# Side-chain swaps in a minibinder against a purine NTP pyrophosphatase

The target is a non-canonical purine NTP pyrophosphatase from the Microgenomates group.

Target sequence: MKVGVITRNKGKIKVVDFVFPKYGIEYEFIGKEFPEIQAVTSKEIAEFTVIQASNELKIPIVREDASLYFNALGFPGPFTSYLEKTVPPEKLLEILKPFKDRSGYFECAISFGEPGKEPVTFVERYDIEVSESLKGDQVFIQPWDKFLKFKGETRTFAEYPYEERIPVWARYYEKIAKYIASLK

Starting binder: MSKEELRRLAEELYEEVKAEGASDIDKIVGTFLAVVDYLLRNGIELDPESFREVKRYIQEMVREERRRRQ

Modelled complex:
């Protein structure tokens, strides 16, 4: 069984390459864009995509979606990718600075769909904090890496190599990989 | 600030974004950030539940406009 993984995101590709071979999963990356619904959660987005894509392509599909919530605003949630592309990180940090609550979280969903079957989804949350200033030069993924840090850490994501974050993101990728491997 | 005043503010800012020919997502995100900017400039504090209500109202305005077009 060869699984299609819908993503063009370099960071997600690295996590899949880190996880899926350990479980003997044959896979290919699919860069084709599928419509994203206007939804409440990353779970809904991921599930809609794998249902549509698996039925259209007639193969098993994996899709991940991640939402960031700044606790002071309850936003951007499902609009995270759009906001990252359209608002400079300097401006977003300026908007967030007046708020006392600088905490937030990622809500990450990864879904597996097969033609004509209900999808299987795992959800993981990661607490984060917004730094006082933009820091770091490890900027190959997202501009927000310069002000995001895991709760309790002193460095932003951009202050150390992405490879050190791969095992952290891998937690929910391994759950879906174990599920997929169990189908054999 | 009352819920009615927040709705009125969101509606006013929505019409400014809509007049620029924005997409549905542009309208949602742009209007929400314009509301946040207005509140900050005027020293008005809101809790996260109030921001969620503003977001829901903006999304409803987009849905209502979509229904009128088709």
């Amino acid at each position: 069984m060869k699984v299609g993984v819908i993503t063009r995101n370099k960071g997600k590709i690295k996590v899949v390459d880190f996880v899926f071979p350990k479980y003997g999963i044959e896979y290919e990356f699919i860069g084709k864009e599928f419509p994203e619904i206007q939804a409440v959660t990353s779970k809904e987005i991921a599930e809609f995509t794998v249902i549509q894509a698996s039925n259209e392509l007639k193969i098993p599909i994996v899709r991940e979606d991640a939402s960031l919530y700044f606790n002071a605003l309850g936003f951007p949630g499902p609009f995270t990718s759009y906001l990252e592309k359209t608002v400079p990180p300097e401006k977003l940090l300026e908007i967030l600075k007046p708020f006392k609550d600088r905490s937030g979280y990622f809500e990450c969903a990864i879904s597996f769909g097969e033609p004509g079957k209900e999808p299987v989804t795992f959800v993981e949350r990661y607490d984060i904090e917004v730094s006082e200033s933009l820091k770091g030069d490890q900027v190959f993924i997202q501009p927000w890496d310069k002000f995001l840090k895991f709760k309790g850490e002193t460095r932003t994501f951009a202050e150390y190599p992405y490879e050190e974050r791969i095992p952290v993101w891998a937690r929910y990728y391994e759950k879906i990989a174990k599920y997929i491997a169990s189908l054999k | 600030m009352s819920k009615e005043e927040l709705r009125r503010l969101a509606e006013e800012l929505y019409e400014e974004v809509k007049a620029e020919g924005a997409s549905d997502i542009d309208k949602i995100v742009g209007t929400f950030l314009a509301v946040v900017d207005y509140l900050l400039r005027n020293g008005i504090e809101l809790d996260p539940e109030s921001f969620r209500e503003v977001k829901r109202y903006i999304q409803e305005m987009v849905r209502e406009e979509r229904r009128r077009r088709q």

All structures and outcomes here are computed, and none has been confirmed by experiment.

## p.Phe51Val

When p.Phe51Val is introduced, the predicted complex is far weaker. In the parent, here the starting binder, Phe51 of helix 3 rests against target Leu73 and Phe99. Valine is probably too short to fill that space, and no reliable binding mode emerges.

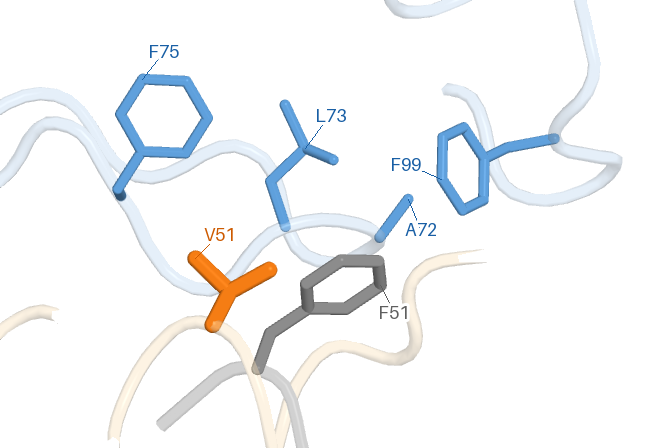
Binder swap p.Phe51Val (old side chain gray, new orange) beside target Leu73 and Phe99 (blue). The close-ups each come from a single predicted structure, whose polar contacts are dashed; some don't hold up in repeat predictions, and the text doesn't count them.

## p.Gln59Tyr

The prediction classes p.Gln59Tyr as affinity-enhancing. Gln59 of helix 3 only grazes target Gln38 and Phe79, whereas tyrosine settles against Phe79. Its broad ring plausibly buries more nonpolar surface, although binder Leu40 loses contact with target Phe99. This variant becomes the parent.

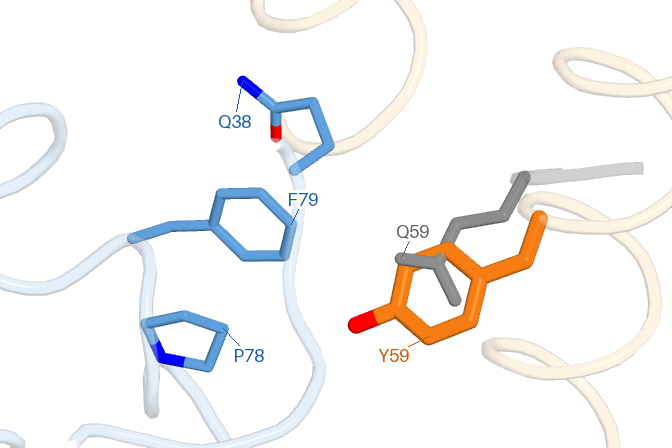
p.Gln59Tyr with target Gln38, Pro78 and Phe79.

## p.Leu40Phe

According to the prediction, p.Leu40Phe makes the binder much worse at holding the target. Leu40 of helix 2 lies against target Pro98, where a larger, rigid ring may not fit. The variant has no dependable placement and is dropped.

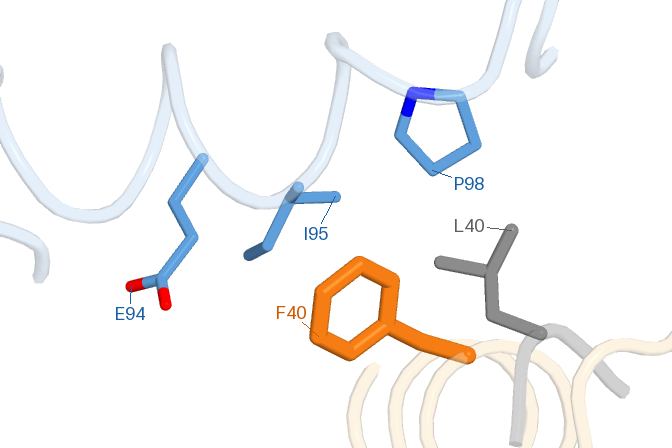
p.Leu40Phe with target Glu94, Ile95 and Pro98.

## p.Asp37Glu

The modelled p.Asp37Glu variant looks like a better binder than the parent. Asp37 of helix 2 has no consistent target partner. Glutamate, one methylene longer, forms a salt bridge with target Lys91 and leans on Ile95, suggesting that reach matters. Binder Leu40 regains target Phe99, while binder Ile25 loses Phe79. The swap is kept.

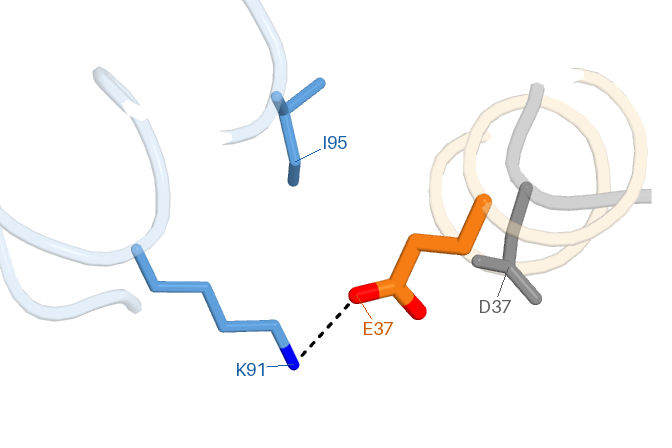
p.Asp37Glu with target Lys91 and Ile95.

## p.Phe51Tyr

There is reason to expect that p.Phe51Tyr strengthens binding. Tyrosine preserves the ring's contacts with target Leu73 and Phe99, and binder Ile25 recovers target Phe79. The added hydroxyl has no evident hydrogen-bond partner on the target, so the gain is not fully explained. Tyr51 carries forward.

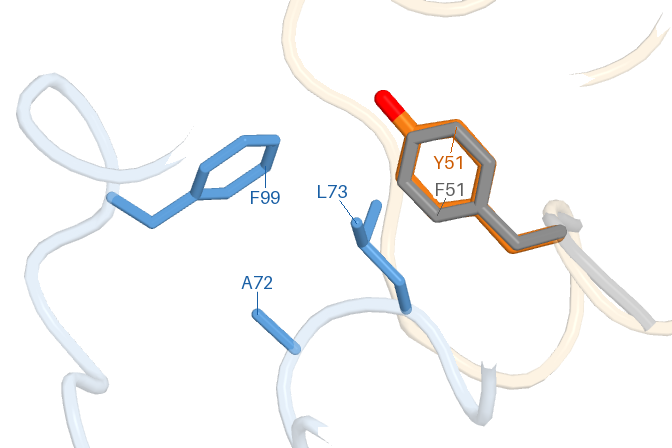
p.Phe51Tyr with target Ala72, Leu73 and Phe99.

## p.Tyr51Leu

With p.Tyr51Leu, the computed complex is weaker. Leucine keeps target Leu73 but, unlike tyrosine, misses Phe99. Binder Leu46 picks up Phe99, yet binder Val36 loses it and binder Pro48 leaves target Ala72. Spanning Leu73 and Phe99 seems to take a ring, and the parent keeps Tyr51.

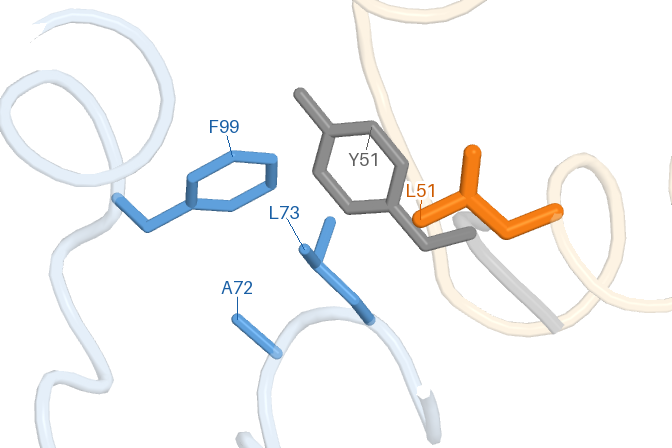
p.Tyr51Leu with target Ala72, Leu73 and Phe99.

## p.Ile28Phe

The p.Ile28Phe swap is predicted to be affinity-reducing. Both side chains contact target Phe79 from helix 2, but with phenylalanine present, binder Tyr59 no longer does. The new ring may crowd out its neighbour, so Ile28 stays.

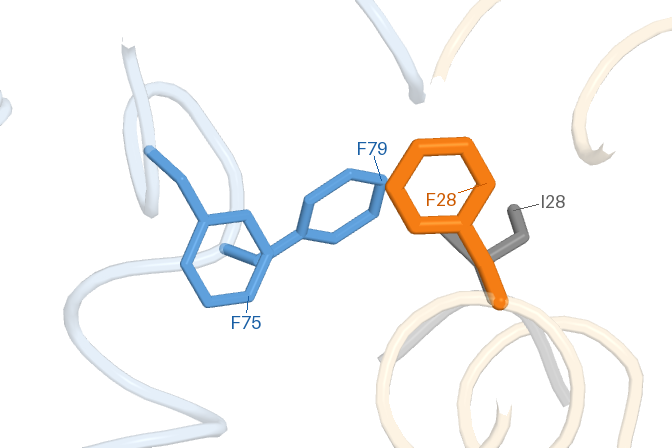
p.Ile28Phe with target Phe75 and Phe79.

## p.Ile25Leu + p.Leu33Trp + p.Val36Ile + p.Arg66His

Together, these swaps are predicted to leave the binder far worse at holding the target. In the parent, Ile25 contacts target Phe79 and Tyr82, Val36 contacts Leu73 and Phe99, and Arg66 hydrogen-bonds to Gln38. Binder Leu33 skims target Phe75, Leu83, Val87 and Ile95, where tryptophan could be too bulky. The rejected variant has no convincing docked arrangement, and no single swap can be blamed.

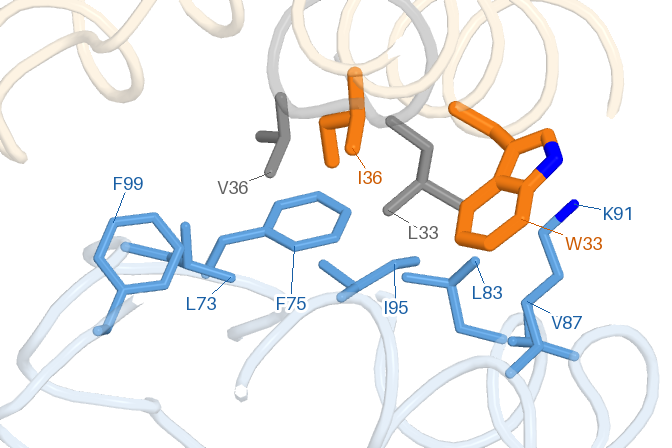
p.Leu33Trp + p.Val36Ile with target Leu73, Phe75, Leu83, Val87, Ile95 and Phe99.

## p.Phe32Tyr

The modelled p.Phe32Tyr variant looks like a much worse binder than the parent. Phe32 of helix 2 sits against target Leu73 and Phe75. Tyrosine keeps Phe75 but trades packing on Leu73 for a hydrogen bond to its backbone. Binder Val36 also loses target Phe99, and binder Glu37 loses Ile95. Accommodating the hydroxyl seems to cost more than the bond returns, and Phe32 remains.

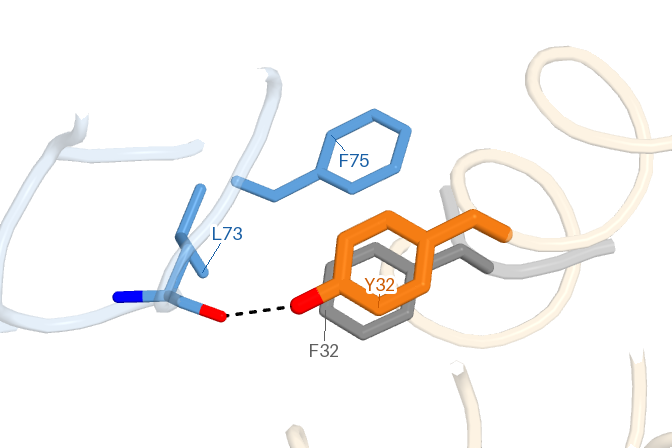
p.Phe32Tyr with target Leu73 and Phe75.

## p.Ile28Val + p.Phe32Met + p.Glu37Leu + p.Tyr51Trp

This combination is expected to weaken binding greatly. It shortens the side chain against target Phe79, removes the ring against Phe75, deletes the charge paired with Lys91 and enlarges the ring against Leu73 and Phe99. Any of these could explain why the variant finds no settled position, and none is retained.

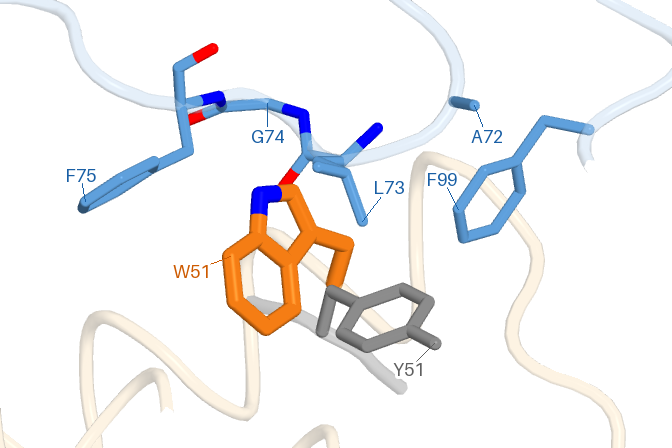
p.Tyr51Trp, laid onto the parent's pose, with target Leu73, Phe75 and Phe99.

## p.Val29Trp

When p.Val29Trp is introduced, the predicted complex is far weaker. Val29 of helix 2 nestles among three target rings, Phe75, Phe79 and Tyr82. Tryptophan probably overfills this space, and no trustworthy complex results. The parent keeps valine.

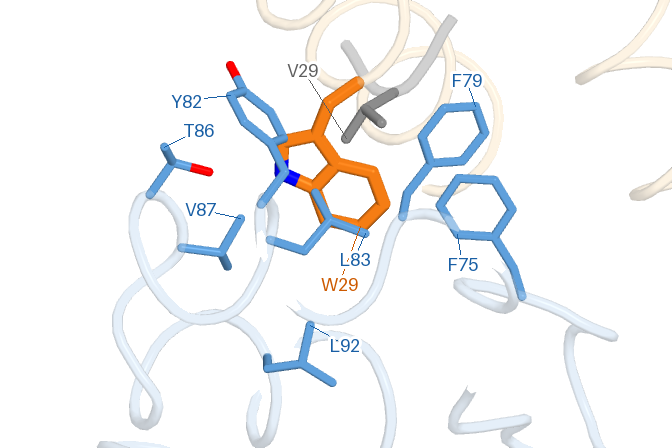
p.Val29Trp with target Phe75, Phe79, Tyr82 and Leu83.

## p.Ile25Trp + p.Phe32Met + p.Leu33Phe + p.Pro48Val

The prediction classes this set as strongly affinity-reducing. It adds bulk at binder position 25, beside target Phe79 and Tyr82, and at position 33, near Leu83. It also replaces the ring against target Phe75 and the proline against Ala72. Crowding or lost packing may contribute, but the variant's placement is too uncertain to tell. It is discarded.

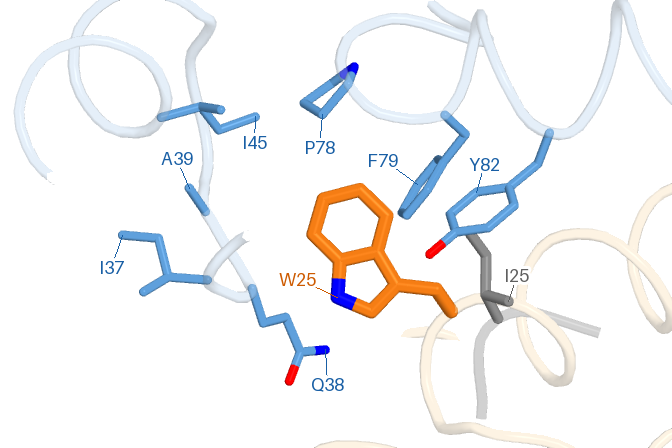
p.Ile25Trp with target Gln38, Pro78, Phe79 and Tyr82.

## p.Asp26Gln + p.Glu37Arg + p.Pro48Ile + p.Tyr51Ile

According to the prediction, these swaps make the binder much worse at holding the target. Binder Gln26 touches target Tyr82 without aspartate's hydrogen bond. Arg37 keeps target Ile95 but loses the salt bridge, being positively charged like Lys91. Ile48 merely brushes the target's Asn71 to Gly74 loop, and Ile51 keeps only Leu73. Binder Val36 loses target Phe99, and binder Leu40 loses Ile95. These effects cannot be separated, and the parent stands.

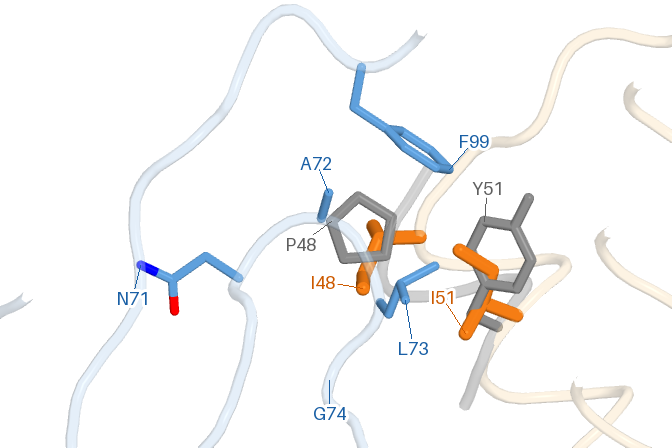
p.Pro48Ile + p.Tyr51Ile with target Asn71, Ala72, Leu73, Gly74 and Phe99.

## p.Lys18Ala

The modelled p.Lys18Ala variant looks about as good a binder as the parent. Neither side chain at this helix 1 position makes lasting contact with the target, which likely explains the indifference. Lys18 stays.

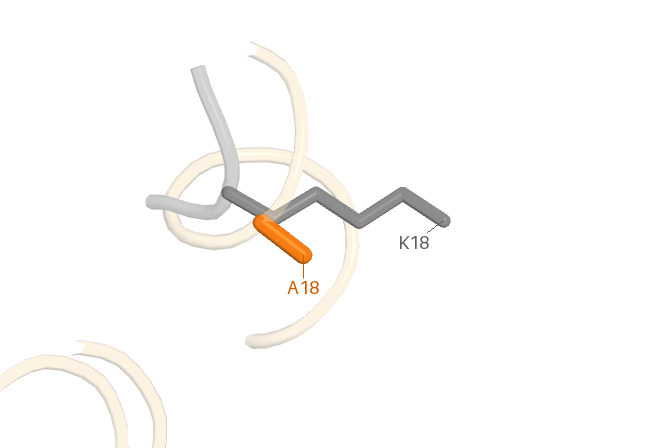
p.Lys18Ala, with no target residue near enough to draw.

## p.Ile25Thr + p.Asp26Glu + p.Pro48Arg + p.Arg52Glu

There is reason to expect stronger binding from this combination. Binder Thr25 keeps isoleucine's contacts with target Phe79 and Tyr82, while Glu26 rests on Tyr82 without the former hydrogen bond. Where proline touched target Ala72, Arg48 lies along Leu73 and Gly74 and hydrogen-bonds to the Asn71 backbone. Binder Glu52 grazes that loop, where Arg52 had no regular contact, and binder Lys55 gains a hydrogen bond to the target Leu73 backbone. A firmer grip on the loop may explain the gain, though no swap is isolated. All four are kept.

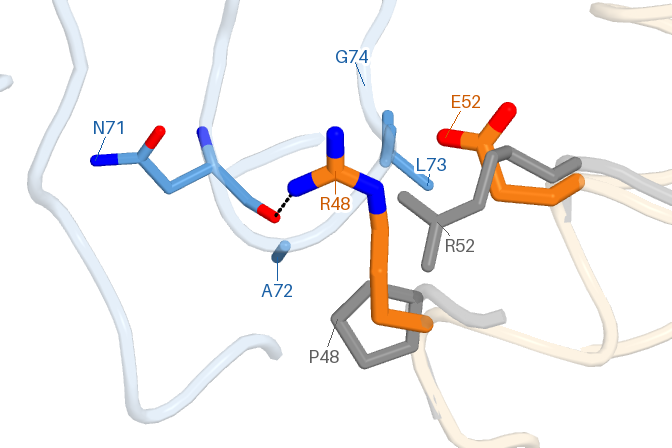
p.Pro48Arg + p.Arg52Glu with target Asn71, Ala72, Leu73 and Gly74.

## What the predictions favor

That last variant is the best overall, with a confidently modelled interface and much better predicted binding than the starting design.

Final binder: MSKEELRRLAEELYEEVKAEGASDTEKIVGTFLAVVEYLLRNGIELDRESYEEVKRYIYEMVREERRRRQ

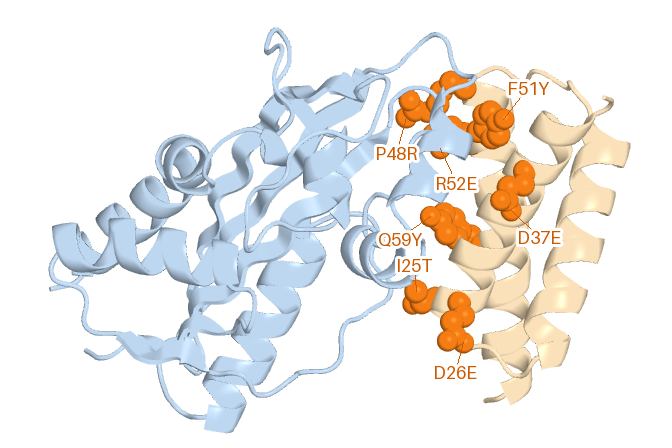
The final complex, with the target pale blue, the binder pale orange and side chains that differ from the start as orange spheres.

The predictions favor a closely fitted nonpolar center on binder helices 2 and 3. Target Phe75, Phe79 and Tyr82 suit compact Val29 and Ile28, with Tyr59 adding a ring against Phe79. Target Leu73 and Phe99 suit phenylalanine or, better, tyrosine at binder position 51, supported by Phe32, Val36 and Leu40.

Around this center, long polar side chains are favored. Binder Glu37 reaches target Lys91, while binder Arg48 and Lys55 donate hydrogen bonds to the target's Asn71 to Gly74 backbone. Binder Thr25 and Glu26 cover target Tyr82, though, like Arg48, they are tested only as part of a group.

The predictions argue against rings at binder positions 28, 29 and 40, a hydroxyl on the ring at 32, and smaller aliphatic residues at 51.